The target is a DUF4258 domain-containing protein from Paenibacillus, possibly just one domain of it: MDELANSGVKYNPNDVVAVTRNADGKLVWIENGNSQAGLNHILNHADDFAAKGISQGQLPEFITKAVSGGKIVGYQGKGTGRPIYEVSFNGQTQRVAITTGNNGFIVGANPVSIK

The starting design is a 94-residue minibinder: EPEFEFDLGGLSPEEYVEKLARELPIFRNKEYRELLLSALEEGDYEFAREVMIEVVEEVHGNLPEDKVDEFLEKLNKIVKVNIKEVKKFLRERR

In silico complex, binder last:
């Protein structure tokens, strides 16, 4: 059963990598995308994620866990549109800033160091 | 090849974002203005492009194709838009 297909949002049905719900119950999803949006865009930060123990192949799982079960501990930049999630992953506390469009499309993400 | 390129043309980030908001009402949205302004102030053009993706997706989701095309042409007058690539991205979304 494809929750995205029933939701009425526009998405690339051939390109979906992961779907989850955020803490508010809103559908959010990851597409492979391109260099500007989606998983392929997030891979621009692959070395930074790997330095924190999060491999390239783990990124869909990590990002979905962050948006569904993580705690917002701050915001990168101004406003509330770029939340920083804190979540336990592989037994370590991790922080990630995630850009989610208003429709639930995960546009981008970057790791955030814990201070 | 980025889908969006920002040439402020000597404007401050505040002036540039205000110019966008004057021409394109979607940039009067507080969330989009704050994100874009913050990204440009920090020189974080990756993040600025992410904001633009959010914007064009919202426009695409709420308007018919001819109005989306009109939006992209107007946007291109201020932000250099690879219209072909943006339209390809949007057409894959249904």
């Amino acid at each position: 059963m494809d929750e995205l297909a029933n939701s009425g949002v526009k998405y690339n049905p051939n390109d979906v990598v992961a779907v989850t719900r955020n803490a508010d119950g809103k559908l959010v999803w990851i597409e492979n995308g391109n260099s500007q949006a989606g998983l392929n865009h997030i891979l621009n930060h692959a070395d930074d994620f790997a330095a924190k123990g999060i491999s390239q192949g783990q990124l869909p799982e990590f990002i979905t866990k962050a948006v569904s079960g993580g705690k917002i501990v701050g915001y990168q930049g101004k406003g509330t549109g770029r939340p920083i999630y804190e979540v336990s992953f592989n037994g370590q506390t991790q922080r990630v800033a995630i850009t989610t469009g208003n429709n639930g499309f995960i546009v981008g993400a970057n790791p955030v160091s814990i201070k | 090849e980025p889908e969006f390129e920002f040439d402020l043309g000597g404007l401050s980030p505040e002036e540039y974002v205000e110019k966008l908001a004057r021409e394109l009402p979607i940039f009067r949205n507080k969330e989009y203005r704050e994100l874009l302004l913050s990204a440009l102030e920090e020189g974080d053009y990756e993040f600025a492009r992410e904001v633009m993706i959010e914007v064009v997706e919202e426009v695409h989701g709420n308007l018919p194709e001819d109005k989306v095309d009109e939006f992209l042409e107007k946007l291109n007058k201020i932000v250099k838009v690879n219209i072909k690539e943006v339209k390809k991205f949007l057409r894959e979304r249904r």

The site on the target combines strand residues such as T99 and V107, two helical histidines, H41 and H45, and loops carrying K10, Q36, K78, R82 and F105. The binder meets it with its second, third and fifth helices and both ends of its chain. Every structure and binding effect described here is computed rather than measured. Each design changes the best one so far, the incumbent, and is compared with it.

Design 1. Binder E41, in helix 2, forms a salt bridge with target K78. Does E41Q make this binder stickier to the target?

Prediction: No, far less sticky. The variant has no convincing bound arrangement. Glutamine keeps glutamate's shape but drops its charge, so weaker attraction to this positively charged loop may be responsible.

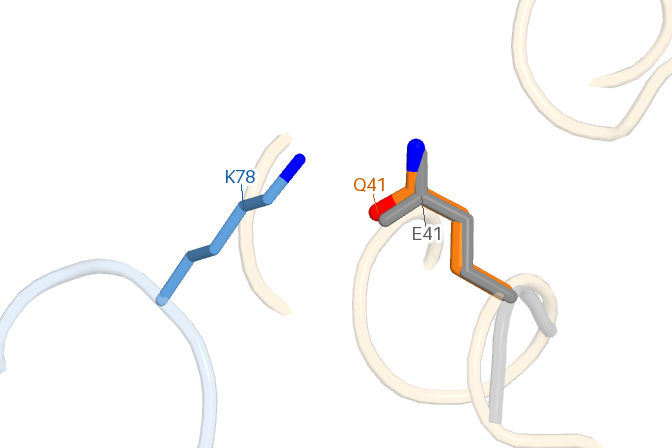
E41Q on the incumbent's pose near target K78, with the old side chain gray, the new one orange and target residues blue. The close-ups each come from a single predicted structure, whose polar contacts are dashed; the text counts only contacts that most of the models share.

Design 2. Binder I53, in helix 3, rests against target A37 and V107. Is the I53T variant going to bind the target worse?

Prediction: Yes, far worse. The binder can no longer be placed reliably. Threonine is smaller and more polar, and probably covers this hydrophobic patch poorly.

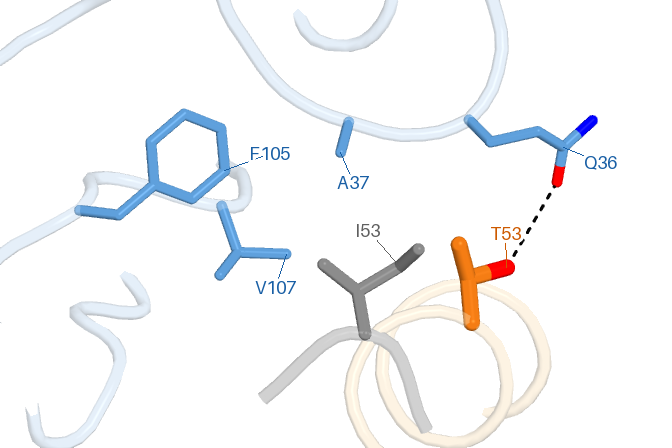
I53T with target Q36, A37, F105 and V107.

Design 3. Binder S38, in helix 2, lies against target G77 and K78 and hydrogen-bonds to the K78 backbone. Is S38L likely to make the binder stickier?

Prediction: No, likely much less sticky. No dependable complex emerges. Leucine cannot replace serine's hydrogen bond, and its bulk may crowd the loop.

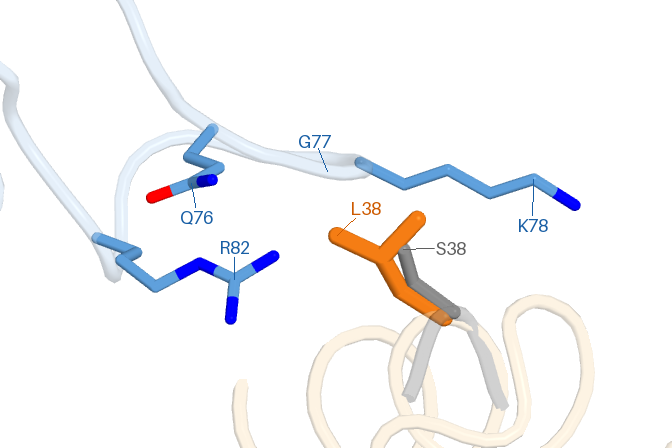
S38L on the incumbent's pose, beside target Q76, G77, K78 and R82.

Design 4. Binder E57, in helix 3, hydrogen-bonds to target N103 and leans on F105. Might the E57K variant be expected to bind more poorly?

Prediction: Yes; much poorer binding is expected. Its position on the target becomes uncertain. One plausible cause is repulsion between the new positive charge and nearby target K10.

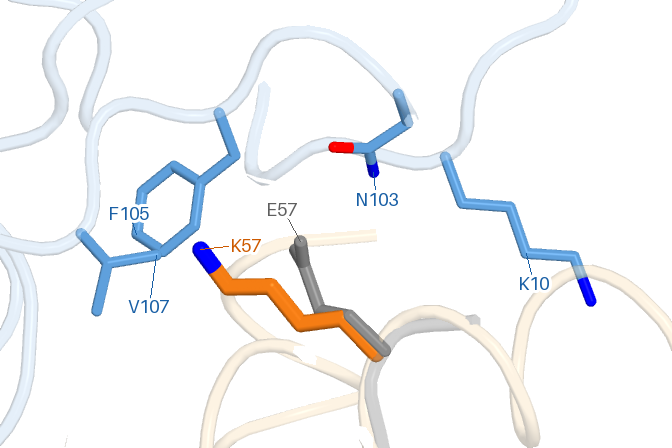
E57K on the incumbent's pose, with target K10, N103, F105 and V107.

Design 5. Binder E3, in the opening loop, touches target Q36, while binder F47, in helix 3, sits against target R82. Is E3R/F47V worth pursuing for binding?

Prediction: No, it binds far worse. There is no reliable complex to inspect. Valine may be too short to reach R82, or arginine may be unwelcome near Q36, but the two effects cannot be separated.

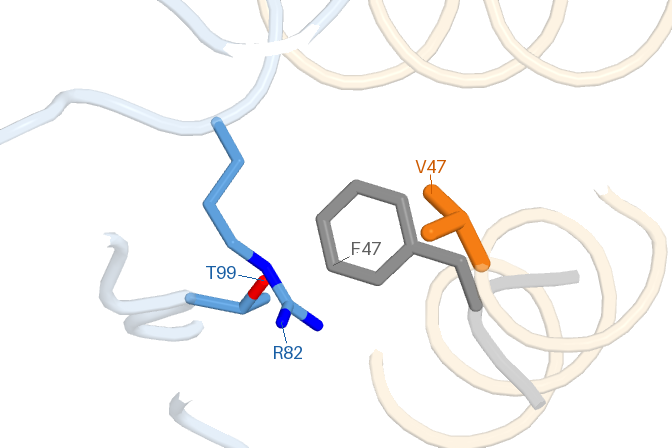
F47V with target R82 and T99.

Design 6. Binder R93, in the tail, lies against target K10, Y11 and F105 and forms a salt bridge with target E31. Does R93W make this binder stickier?

Prediction: No, far less sticky. The binding mode is left unresolved. Tryptophan cannot form the salt bridge, and its rigid rings may fit badly where a flexible side chain lay.

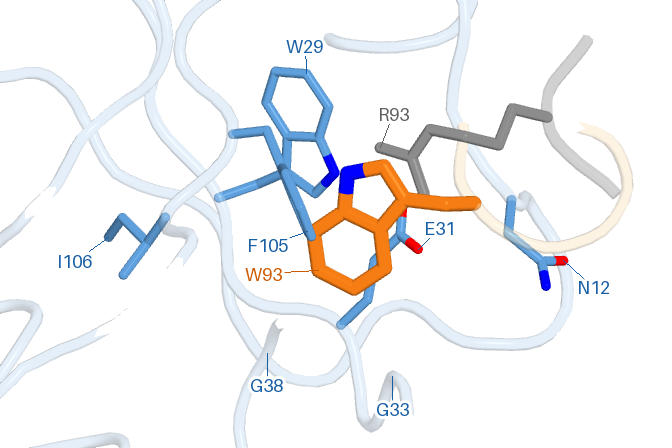
R93W on the incumbent's pose, near target N12, W29, E31 and F105.

Design 7. In helix 3, binder F47 contacts target R82, and binder I53 contacts target A37 and V107. Is F47D/I53V going to bind worse?

Prediction: Yes, far worse. The variant finds no clear seat on the target. Aspartate might pair with R82 in principle, but both changes remove hydrophobic surface, and either could account for the loss.

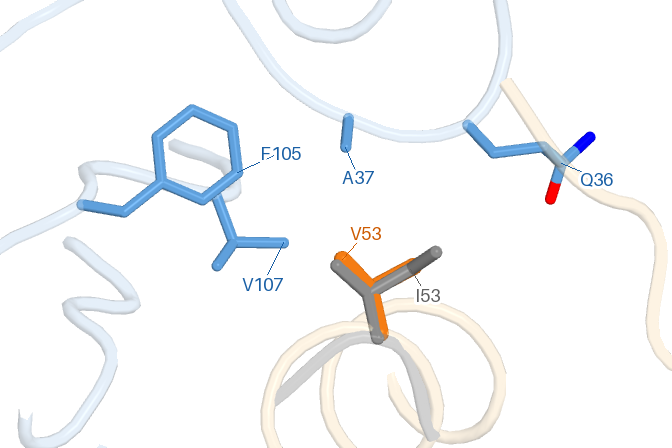
I53V on the incumbent's pose, with target Q36, A37, F105 and V107.

Design 8. Binder E3 rests on target Q36 from the opening loop. Is E3F likely to make the binder stickier?

Prediction: Yes, likely much stickier, and E3F is carried forward in a new incumbent. F3 still lies against Q36 and now hydrogen-bonds to it through its own backbone, while binder R49 loses its bond to Q36. The ring may give the glutamine a broad surface and help settle the binder's loop.

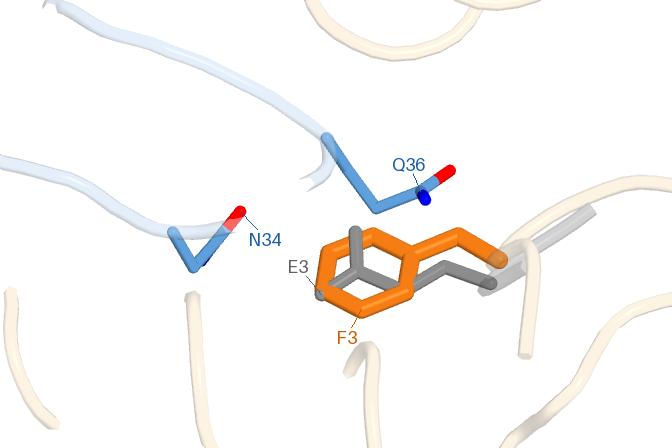
E3F with target N34 and Q36.

Design 9. Binder E31, in helix 2, only grazes target G81 and N102. Might E31M be expected to bind more poorly?

Prediction: No; binding should be similar, so the incumbent stays. M31 settles against N102, but binder Y32 and E58 lose their hydrogen bonds to that residue. The gain and losses may cancel.

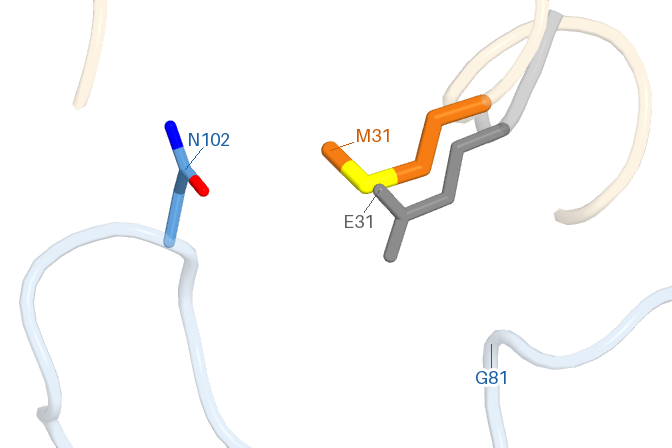
Binder change E31M with target G81 and N102.

Design 10. Binder E34, in helix 2, brushes target K78 and G79, and binder D44, in the following loop, hydrogen-bonds to target Q76. Is E34G/D44T worth pursuing?

Prediction: Not for binding; it is essentially unchanged, and neither change is kept. Neither new residue holds a consistent contact with the target, which suggests that the old contacts contribute little.

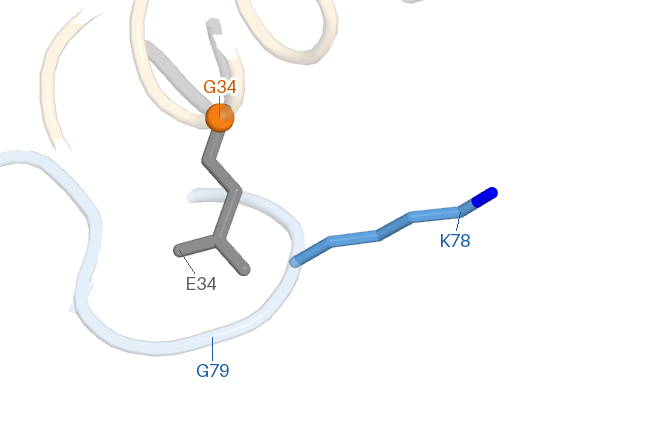
E34G with target K78 and G79.

Design 11. Binder L35, in helix 2, sits against target G81. Does L35D make this binder stickier?

Prediction: Yes, stickier, making E3F/L35D the incumbent. D35 hydrogen-bonds to the backbone of target T80 and G81. Binder F47 also gains contact with G81, while binder S38 loses contact with target G77. A short carboxylate can accept hydrogen bonds from a loop's exposed amides, as leucine cannot, and that probably explains the gain.

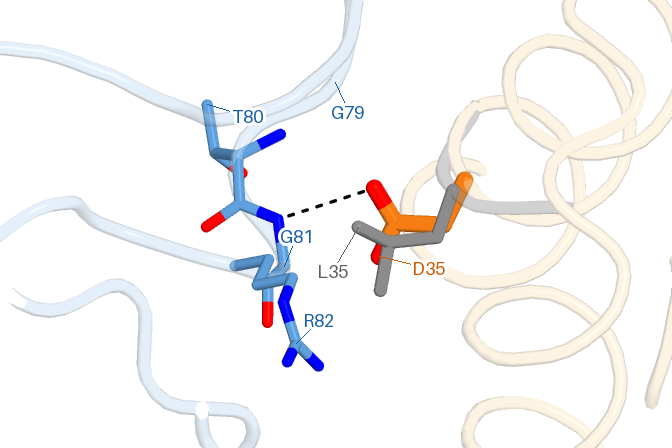
L35D with target G79, T80, G81 and R82.

Design 12. Binder E54, in helix 3, lies against target T99 and G101. Is E54A going to bind worse?

Prediction: No, about equally, and the incumbent stands. A54 only skims G101. Nearby, binder E31 gains a hydrogen bond to target T80, binder E34 meets target K78, and binder D35 shifts a bond from target T80 to G79, while binder F47 leaves target G81. This rearrangement may offset the lost packing.

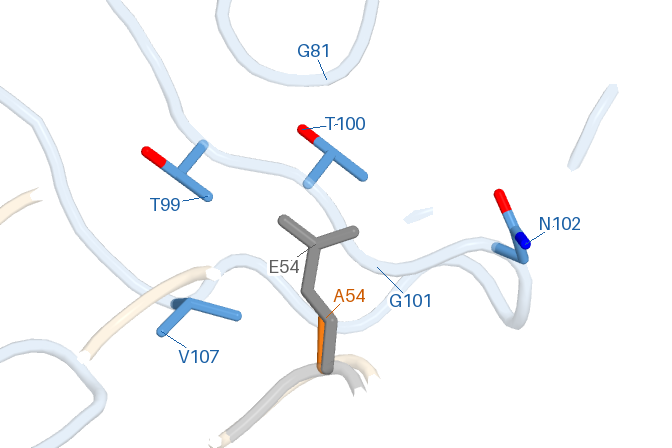
E54A with target G81, T99, G101, N102 and V107.

Design 13. Binder E31 now lightly touches target T80 and N102, and binder E57 rests on target F105. Is E31K/E57M likely to make the binder stickier?

Prediction: No, likely unchanged, so the pair is dropped. K31 grazes target T80 and G81, and M57 stays on F105. Binder R93 gains contact with target N12, but binder R94 loses its packing with target P13. Target K78 loses both its packing with binder S38 and its salt bridge with binder E41. Opposing effects could be hiding here, and that bridge alone may not explain the E41Q result.

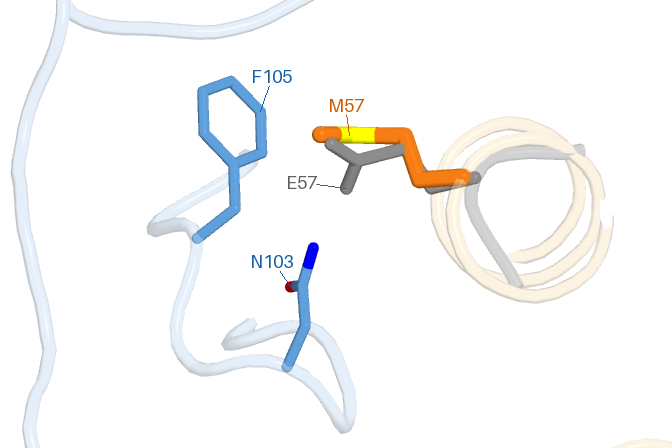
E57M with target N103 and F105.

Design 14. Binder F89, in helix 5, nestles against target A37 and F105. Might F89L be expected to bind more poorly?

Prediction: Yes; far poorer binding is expected. L89 loses both partners and merely brushes target N34, which binder F3 now also contacts. Leucine is hydrophobic too, but apparently lacks the reach or flat face this spot needs.

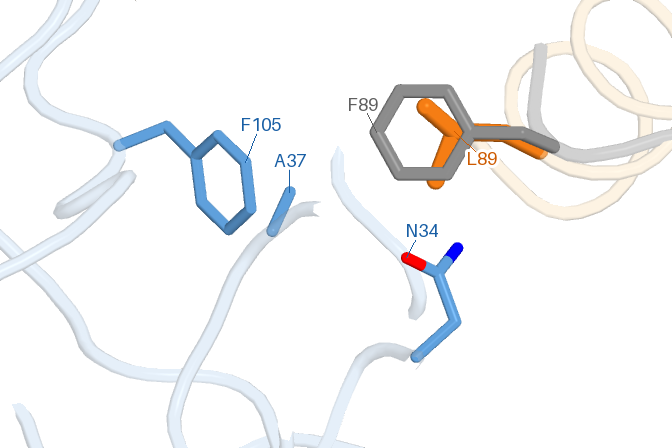
F89L with target N34, A37 and F105.

Design 15. Binder E92, in helix 5, makes only glancing contact with target Y11, N12 and P13. Is E92Q worth pursuing?

Prediction: Not for binding; it is about the same, and the incumbent remains. Q92 skims the same residues, so the charge here seems to matter little.

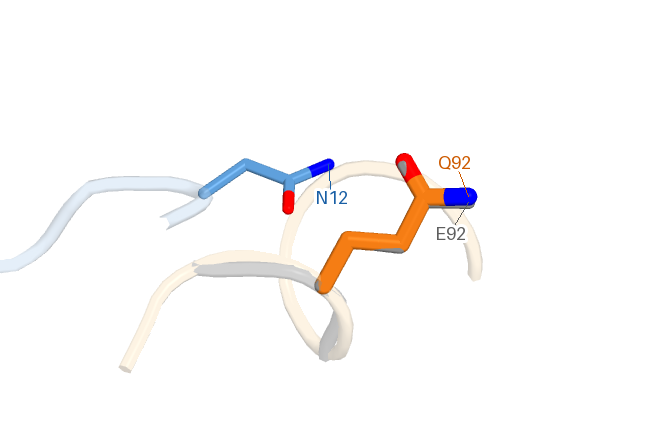
E92Q with target N12.

Design 16. Binder Y32, in helix 2, hydrogen-bonds to target N102, while binder E92 sits at the fringe of target Y11, N12 and P13. Does Y32S/E92Y make this binder stickier?

Prediction: No, less sticky. Y92 comes to rest on N12, but S32 has no lasting contact with the target. Losing the tyrosine at 32 may outweigh the new contact, though neither change is tested alone.

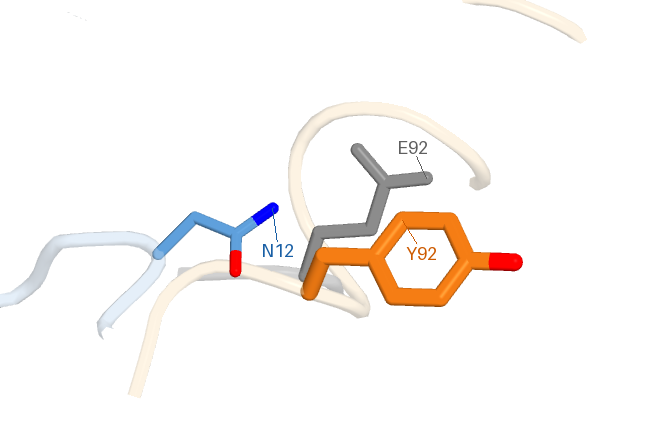
E92Y with target N12.

Design 17. In helix 3, binder E54 contacts target T99 and G101, and binder E57 contacts target F105. Is E54A/E57L going to bind worse?

Prediction: No, better, and both changes join the incumbent. A54 just reaches G101, and L57 lies against F105. Since E54A alone makes little difference to the same incumbent, the gain points to E57L, at least alongside A54. Leucine probably suits the aromatic ring better than a charged side chain does.

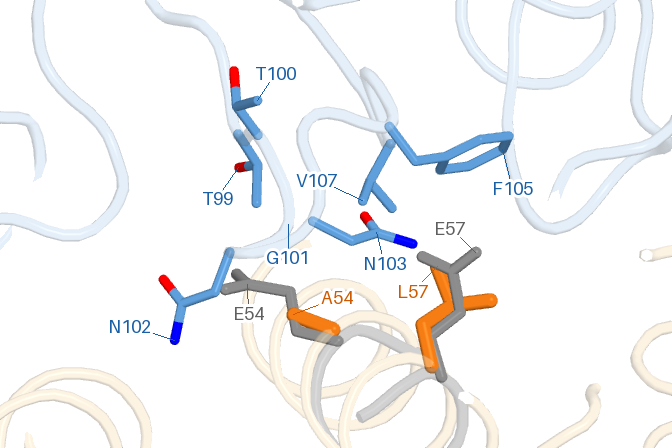
E54A/E57L with target T99, G101, N103, F105 and V107.

The best design overall is E3F/L35D/E54A/E57L, predicted to bind far better than the start: EPFFEFDLGGLSPEEYVEKLARELPIFRNKEYREDLLSALEEGDYEFAREVMIAVVLEVHGNLPEDKVDEFLEKLNKIVKVNIKEVKKFLRERR

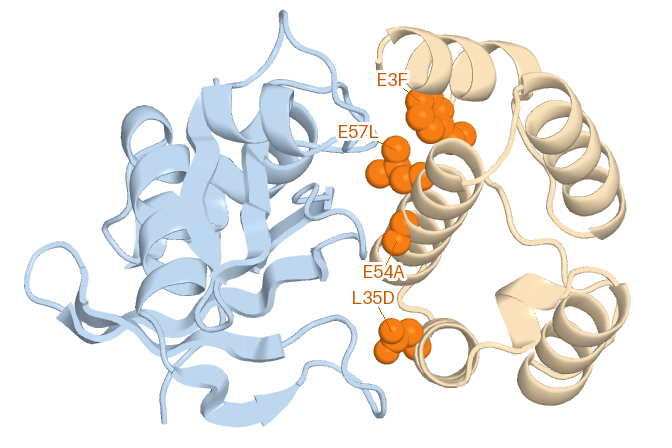
The whole final complex, with the target pale blue, the binder pale orange and the side chains that differ from the start as orange spheres.

So what does this target want from a binder? The predictions favor hydrophobic cover for target A37, F105 and V107, supplied by isoleucine at binder position 53, leucine at 57 and phenylalanine at 89. They also favor phenylalanine at binder position 3, against target Q36. Along the target's K78 to R82 loop, the preferred binder has aspartate at 35 and serine at 38 to bond with the backbone, plus glutamate at 41. In the tail, binder R93 pairs with target E31.

The best design also retains binder F47 against target R82 and binder Y32 against target N102, though the evidence for both comes from paired changes. Binder E46 and E50 hydrogen-bond around the target's histidines, but their importance is untested.

The predictions argue against a small polar residue at binder position 53, a bulky hydrophobic one at 38, a positive charge at 57, and losing the ring at 89 or the charge at 41 or 93. Binder positions 31, 34, 44 and 54 appear to tolerate the changes tried, as does 92 with glutamine.